The target is a glutaredoxin-like protein from the nematode Steinernema, possibly one domain of a longer chain. Glutaredoxins are small proteins that use cysteine chemistry to control the redox state of other proteins.

Target sequence: MHSLARISQAVSISGIRRFSSAAPTKLQFQLVTSDHCSLCFHFKKHFGNYVSSRGLDWTLQEVDIQSDKDLFEKYKYDIPVLLLDGNLVLKHRFSRILLERHLGIYEE

The binding site has two sides. One is basic, with K91, H92, R93 and R101, and borders the nonpolar I97 and L98. The other is a mostly nonpolar groove lined by L39, F72, Y77, I79 and P80, with H36 and H42 nearby and the acidic D78 between the two sides.

The binder is a 77-residue bundle of three helices.

Starting design: NEEEEEEEFDALKEFFKKVIESMSSESIKKALSGLKPIVEFFMKRVEEDDDEEAMREFVALHILYNALWIIYKDKSQ

A model of the two together, with the target as the first chain:
């Protein structure tokens, strides 16, 4: 029996929160893409700018949807798709607000 | 707001899915050729201008275009 007691850390835009002393562990993102995905370039640019500006410890692996049958069947109408540890975070386009909601980071 | 926007994209995706499932590979290829310059036009608008309305229009178009592309590639194997 294993309970996942995940403590979400929130980083306030206006300053430092006294409840957490560090950023989350390294965030291992995957971006499900395709050849000729015009929006994927735009997605990567804004994603990279955002996560870097927040000082997050992160990686991004680009995965061609054609290279993975399960991803193809699951997401073929949804790319670009951002996954974190295999879980859906974003689809269709980059959204800072939705990303922050998933990470537990809230704007003021 | 972002959640309403995502719901709209999901509804549009479901509509496009039904349309694309009825298309032959030849029809998909023709649709891709016709859509390509339009996609390129809107991507340039989005890159030059941080216009939320242009971005919403581009995402809607991209859902269709990108699904057509990857399904065409899969059918061509």
């Amino acid at each position: 029996m294993h309970s996942l007691a995940r403590i979400s850390q929130a980083v306030s835009i206006s300053g430092i929160r006294r409840f957490s002393s560090a950023a989350p562990t390294k965030l291992q993102f995957q971006l499900v893409t395709s050849d000729h995905c015009s929006l994927c370039f735009h997605f990567k640019k804004h994603f990279g700018n955002y996560v870097s500006s927040r000082g997050l410890d992160w990686t991004l692996q680009e995965v061609d949807i054609q290279s993975d049958k399960d991803l193809f069947e699951k997401y073929k109408y949804d790319i670009p798709v951002l996954l974190l540890d295999g879980n859906l975070v974003l689809k269709h386009r980059f959204s800072r607000i939705l990303l922050e909601r998933h990470l537990g980071i809230y704007e003021e | 707001n972002e959640e309403e926007e995502e719901e709209e994209f999901d509804a549009l995706k479901e509509f496009f899915k039904k349309v694309i499932e009825s298309m032959s590979s030849e029809s998909i290829k023709k649709a891709l050729s016709g859509l390509k310059p339009i996609v390129e036009f809107f991507m340039k608008r989005v890159e030059e201008d941080d216009d939320e309305e242009a971005m919403r229009e581009f995402v809607a178009l991209h859902i269709l275009y990108n699904a057509l592309w990857i399904i065409y590639k899969d059918k061509s194997q």

In the starting model, helix 1 sets a row of acids against the basic side, helix 3 lays nonpolar and aromatic side chains over the groove, and helix 2 adds a few contacts at the edge. No one has tested these designs at the bench: the structures and the binding outcomes are all computed. A candidate replaces the running best only if it is predicted to be better; otherwise its mutations are dropped.

Candidate 1: E6R/F9S

Problem: Both positions are on helix 1. E6 forms a salt bridge with the target's R93, hydrogen-bonds to H92 and packs on K91. F9 packs on H92 and R93. What happens when E6 becomes arginine and F9 becomes serine?

Solution: The candidate underperforms the running best in silico by a wide margin. R6 has no steady contact with the target, and S9 only grazes H92. A likely reason is that R6 brings positive charge to a basic surface while S9 is too small to replace the phenylalanine; the pair cannot be separated.

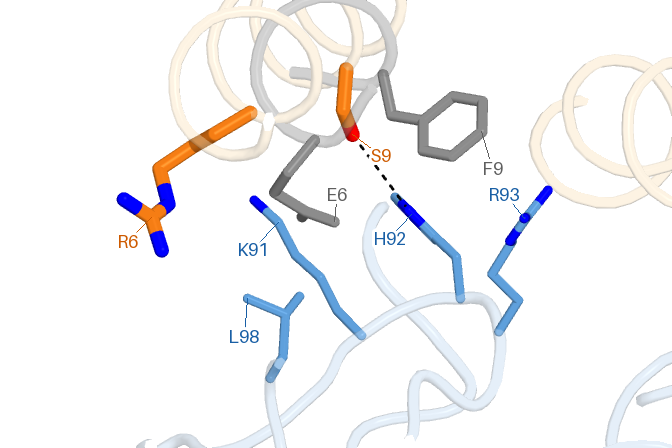
E6R and F9S, with the old side chains in gray, the new ones in orange and the target's K91, H92, R93 and L98 in blue. In every panel, a dashed line is a polar contact in that particular model; the text goes by what most predictions agree on, which may be fewer bonds.

Candidate 2: E3Q/E5Y

Problem: E3 and E5, also on helix 1, form salt bridges with the target's R101 and R93 respectively. Does the design need both charges?

Solution: In the prediction it comes out level with the running best, which stays. Q3 makes only slight contact with L98 and R101, and Y5 little more with R93. Perhaps these two salt bridges contribute little, since E2 still pairs with R93.

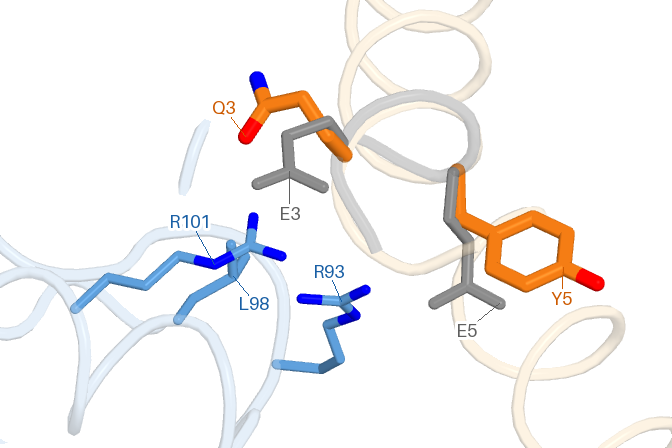
E3Q and E5Y beside the target's R93, L98 and R101.

Candidate 3: E3Y/E47V

Problem: E3 is tried again, now as tyrosine, and still starts from its salt bridge with the target's R101. On helix 2, E47 makes only marginal contact with F41 and becomes valine. Does the pair change the outcome?

Solution: Predicted binding is about the same, so the running best stands. Y3 packs on L98 and R101 and hydrogen-bonds to R101, while V47 touches nothing steadily. Tyrosine's packing and hydrogen bond may make up for the lost charge at position 3.

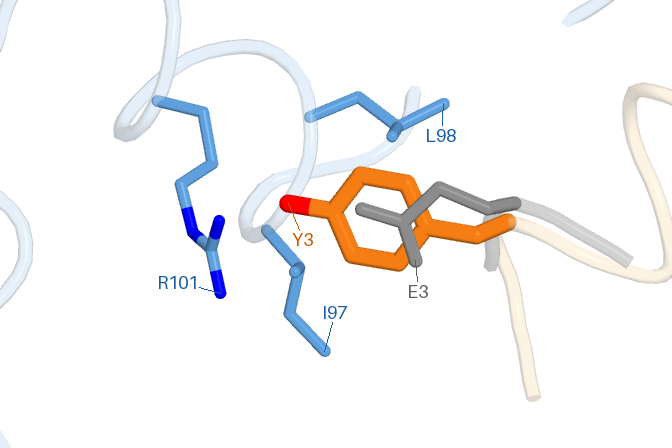
E3Y near the target's I97, L98 and R101.

Candidate 4: K17Q/V59I

Problem: K17 on helix 1 packs on the target's Y77. V59 on helix 3 packs on L39, H92 and R93. Can glutamine and the slightly larger isoleucine take over?

Solution: The candidate comes out behind in the prediction. Q17 still packs on Y77, and I59 keeps L39 and R93 but loses H92. The contacts change too little to explain the result.

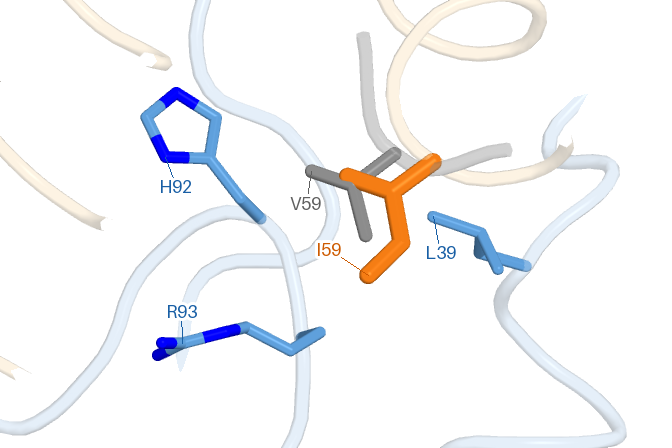
V59I against the target's L39, H92 and R93.

Candidate 5: E47M/A67Y

Problem: E47 makes its marginal contact with the target's F41, and A67 on helix 3 packs on Y77. Would larger side chains, methionine and tyrosine, help?

Solution: The pair is predicted to impair binding. M47 does pack on F41 and H42, and Y67 stays on Y77, but nearby I70 loses I65 and its backbone hydrogen bond to Q66. Tyrosine is much bulkier than alanine and may disturb the fit of helix 3, though neither mutation was tested alone.

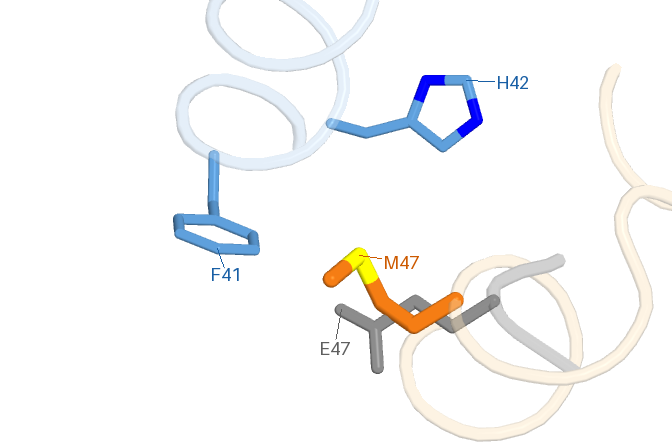
E47M and the target's F41 and H42.

Candidate 6: E3N/D10N

Problem: E3 has its salt bridge with the target's R101. D10 on helix 1 has one with K91, although it also lies close to the like-charged D78. What if both acids become neutral asparagines?

Solution: This one underperforms in silico. N3 has no steady contact, N10 barely reaches K91, and E2 loses its contacts with R93, S95 and I97. Losing negative charge beside a basic surface is a plausible cause, but the two positions changed together.

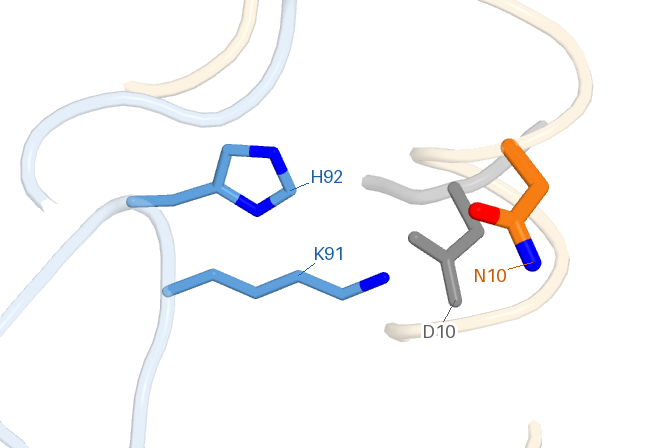
D10N beside the target's K91 and H92.

Candidate 7: E2K/M55Y

Problem: E2, near the start of helix 1, forms a salt bridge with the target's R93, hydrogen-bonds to S95 and packs on I97 and L98. M55 on helix 3 packs on H42. Can lysine and tyrosine stand in?

Solution: The prediction shows no real difference, and the running best remains. K2 gives up the polar contacts but still packs on I97 and L98, while Y55 touches both H42 and R93. The retained packing and the added aromatic contact may offset the lost charge pairing.

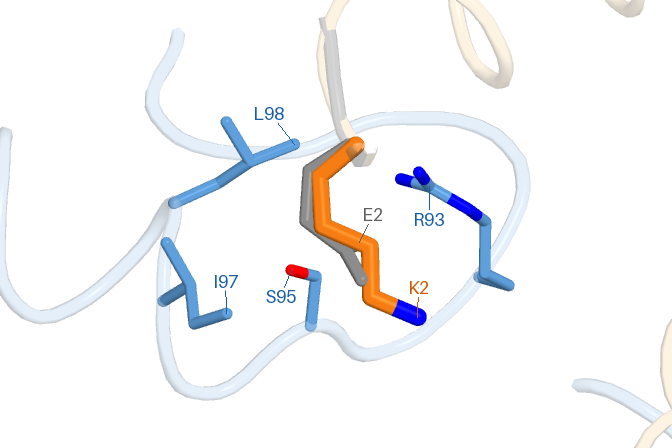
E2K with the target's R93, S95, I97 and L98.

Candidate 8: V46D/I63K

Problem: V46 on helix 2 packs on the target's H42, and I63 on helix 3 packs on H92. How does the interface take a charge at each place?

Solution: Binding is predicted to be impaired severely. D46 hardly touches H42, K63 still packs on H92, and E2 loses several contacts some distance away. Putting charges where nonpolar side chains had packed is the likely problem, but which mutation matters more is unknown.

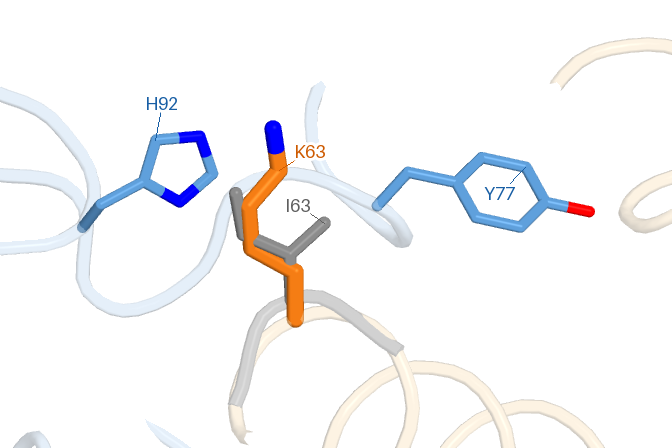
I63K near the target's Y77 and H92.

Candidate 9: W69Y

Problem: W69 on helix 3 packs on the target's D35 and H36. Here it alone changes, to tyrosine, a smaller aromatic with a hydroxyl group. Is that a fair exchange?

Solution: The candidate outperforms the running best in silico, and Y69 is carried forward. Tyrosine keeps the packing on D35 and H36 and adds a hydrogen bond to D35, which may account for the gain.

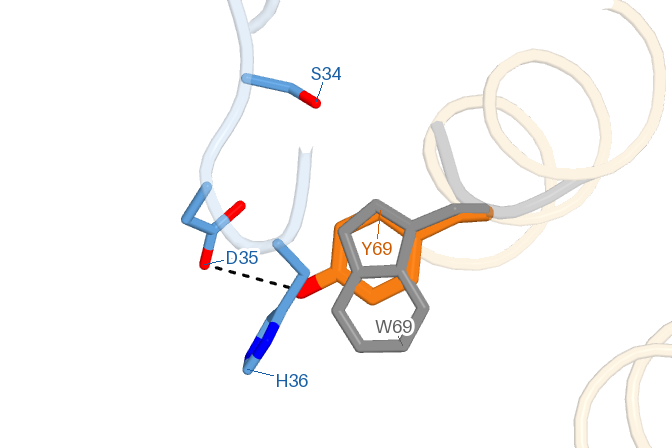
W69Y beside the target's S34, D35 and H36.

Candidate 10: E2Y/D10V

Problem: In the new running best, E2 keeps its salt bridge with the target's R93, its hydrogen bond to S95 and its packing on I97 and L98, and its backbone hydrogen-bonds to R93. D10 pairs with K91. What if both acids give way to uncharged side chains?

Solution: It comes out behind in the prediction. Y2 packs only on L98, V10 touches nothing steadily, and E3 and E6 lose contacts too. Removing two negative charges from the basic side fits the result, without showing which loss counts.

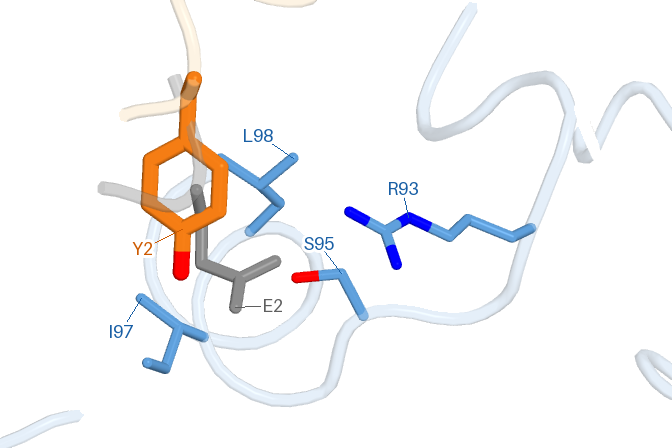
E2Y and the target's R93, S95, I97 and L98.

Candidate 11: E2D/D74E

Problem: E2 has the contacts just described, and D74 near the end of helix 3 packs on the target's F72. Each acid is exchanged for the other, so one side chain shortens and one lengthens. Does length matter?

Solution: The swap is predicted to improve binding, and both mutations are kept. D2 loses the salt bridge with R93 but keeps its other contacts, while E74 gains a salt bridge with K76. That new charge pair is a reasonable explanation, though the mutations were not separated.

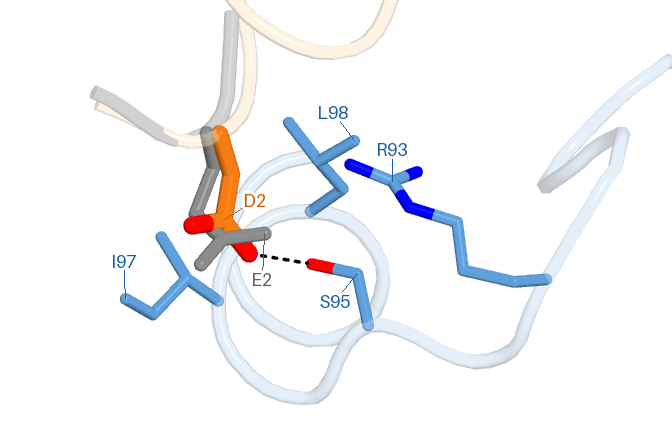
E2D with the target's R93, S95, I97 and L98.

Candidate 12: Y69W/I70V

Problem: Y69 now packs on the target's H36 alone, and I70 packs on F72, K76 and Y77. Position 69 returns to its original tryptophan, and I70 is trimmed to valine. How do the neighbors fare together?

Solution: The candidate comes out ahead, so W69 and V70 join the running best. W69 packs on H36, Q66 and F72, while V70 keeps K76 and Y77. The smaller valine may leave room for the large tryptophan to cover F72, but this applies to the pair only.

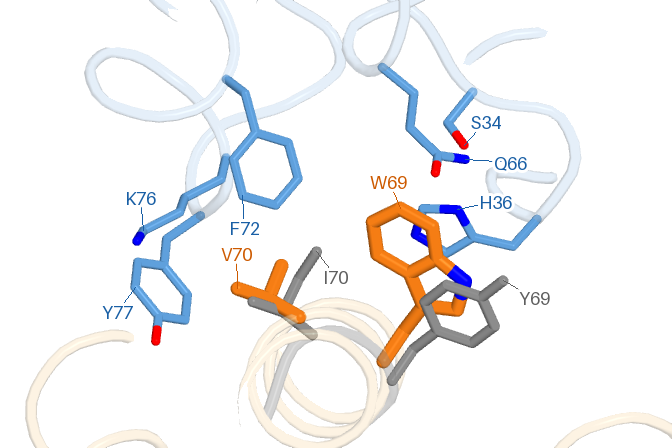
Y69W and I70V around the target's S34, H36, Q66, F72, K76 and Y77.

Candidate 13: D2E/F58W

Problem: D2 hydrogen-bonds to the target's S95, packs on I97 and L98, and has its backbone bond to R93. F58 on helix 3 packs on S38, L39 and H42. What do a longer acid and a larger aromatic bring?

Solution: Predicted binding is essentially unchanged, and the mutations are dropped. E2 regains the salt bridge with R93, and W58 keeps its packing and adds a hydrogen bond to S38, but M43 loses S38. Both replacements preserve the character of the originals, which may be why little changes.

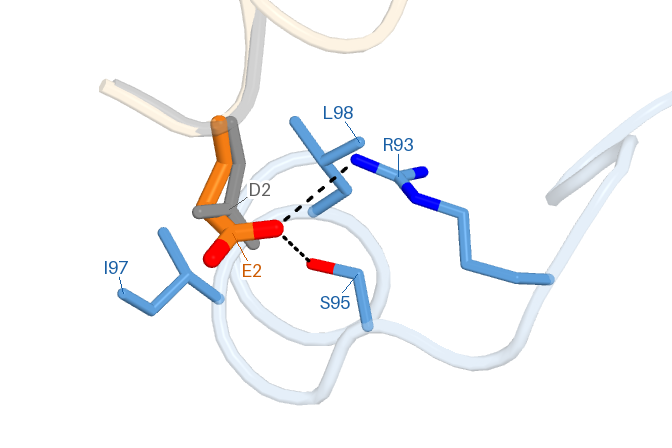
D2E near the target's R93, S95, I97 and L98.

Candidate 14: E3Q/D10P

Problem: E3 packs on the target's L98 and pairs with R101. D10 pairs with K91 and hydrogen-bonds to H92. What do glutamine and proline do here?

Solution: The candidate underperforms in silico. Neither new residue has a steady contact, and D2 loses R93, S95 and I97, although E7 now pairs with K91. Proline fits poorly inside a helix, so it may disturb helix 1 as well as removing a charge.

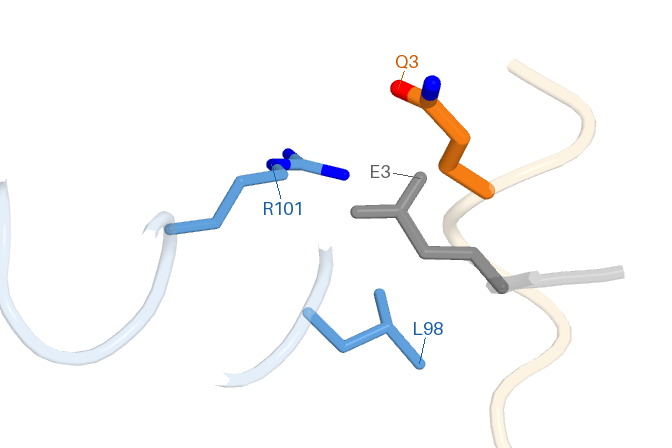
E3Q beside the target's L98 and R101.

Candidate 15: E6D/D10E

Problem: E6 packs on the target's K91 and pairs with R93; D10 pairs with K91 and hydrogen-bonds to H92. Does it matter which acid sits where?

Solution: Hardly, according to the prediction: the candidate ties, and the running best stays. D6 still pairs with R93, and E10 keeps its polar contacts while also packing on K91. Both positions remain negative, which probably explains the tie.

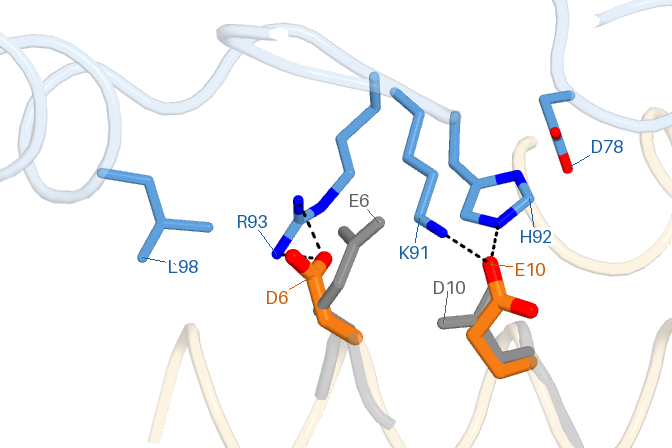
E6D and D10E among the target's D78, K91, H92, R93 and L98.

Candidate 16: E47Y/V70M

Problem: E47 now barely brushes the target's H42 and K45, and V70 packs on K76 and Y77. Would two larger side chains gain ground?

Solution: They are predicted to impair binding. Y47 packs on F41 and M70 adds F72, but W69 loses Q66, and Y65 and N66 lose contacts with H36. The longer methionine may crowd its neighbors, although Y47 could share the blame.

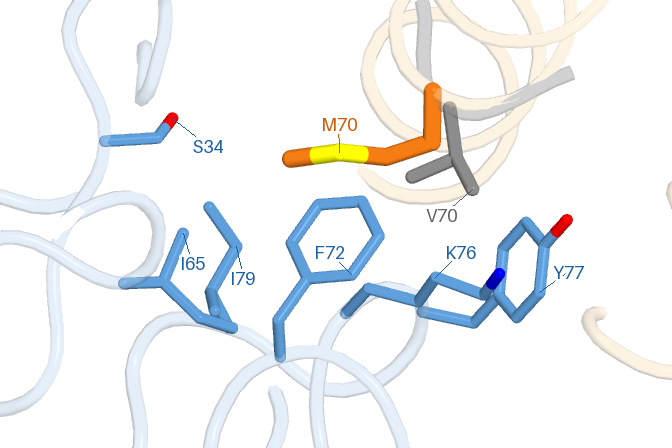
V70M with the target's S34, I65, F72, K76, Y77 and I79.

Candidate 17: I71E

Problem: I71 on helix 3 packs on the target's Y77. It alone changes, from a nonpolar side chain to a charged one. Does the interface notice?

Solution: Not measurably in the prediction, so the running best holds. E71 hydrogen-bonds to Y77, and this polar contact may replace the lost packing.

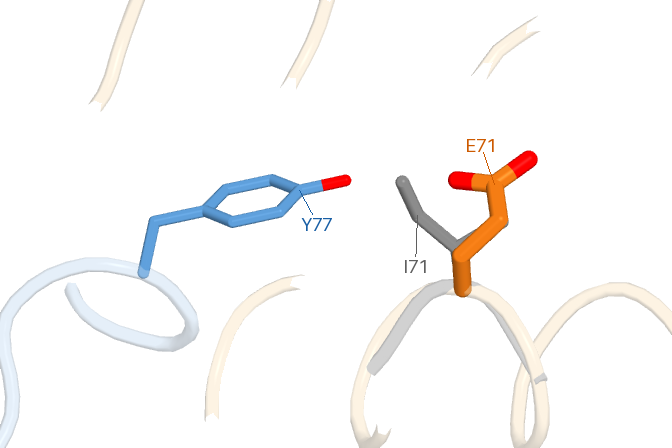
I71E beside the target's Y77.

Candidate 18: K13D/W69L

Problem: K13 on helix 1 packs on the target's Y77 and forms a salt bridge with D78. W69 packs on H36, Q66 and F72. What follows from reversing the charge at 13 and replacing the aromatic at 69 with leucine?

Solution: The candidate comes out behind. D13 hydrogen-bonds to H92 but now sits near the like-charged D78, and L69 keeps only H36. Charge repulsion and lost aromatic packing are both plausible causes, and the trial cannot weigh them.

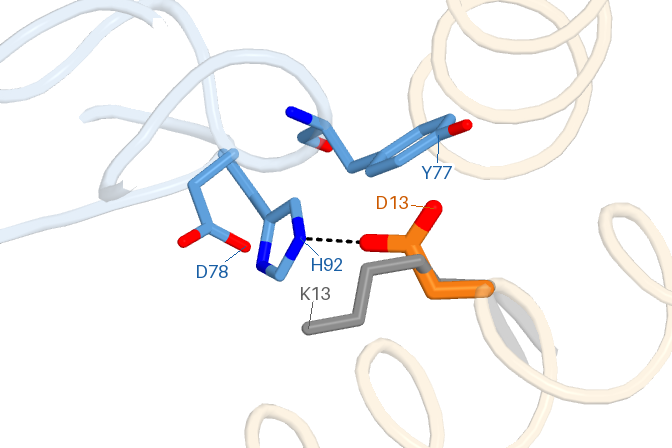
K13D near the target's Y77, D78 and H92.

What this target wants

The overall best is the design from candidate 12. It differs from the start by E2D, I70V and D74E, with W69 back in place, and is predicted to bind far better than the start.

Final design: NDEEEEEEFDALKEFFKKVIESMSSESIKKALSGLKPIVEFFMKRVEEDDDEEAMREFVALHILYNALWVIYKEKSQ

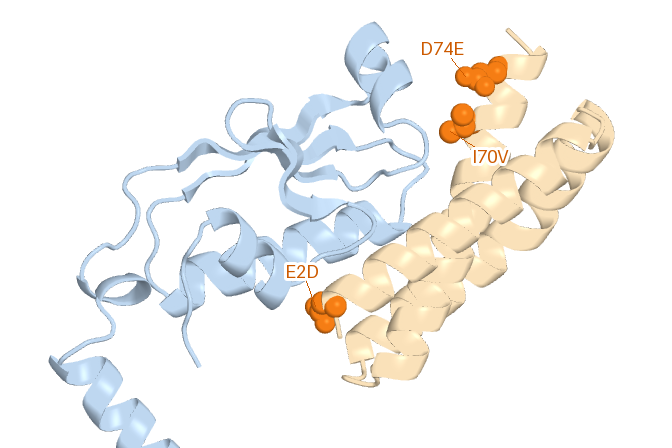
The whole final complex, with the target in pale blue, the binder in pale orange and the side chains that differ from the start as orange spheres.

Against the basic side, the predictions favor acids on helix 1. Position 10 is the clearest case: asparagine, valine and proline all came out behind, while glutamate held level, though a second mutation was always present. At position 6, arginine accompanied a large loss and aspartate a tie. Positions 2 and 3 are more forgiving, so not every salt bridge there seems essential. K13, facing D78, is best left positive, on the evidence of one paired trial.

Over the groove, the predictions favor an aromatic at 69, where tyrosine and tryptophan each did well in their own setting, beside a compact valine at 70. An acid at 74 that can reach K76 looks useful, but was tested only alongside E2D. Positions 46 and 63 are best kept nonpolar, and 67 small, again on paired evidence. Position 71 tolerates a polar side chain that can still bond to Y77.

What to avoid is positive charge facing K91 and R93, loss of the acid at 10, and extra bulk in the tightly packed part of helix 3. New contacts alone are a poor guide: several candidates gained some and were still predicted to bind less well.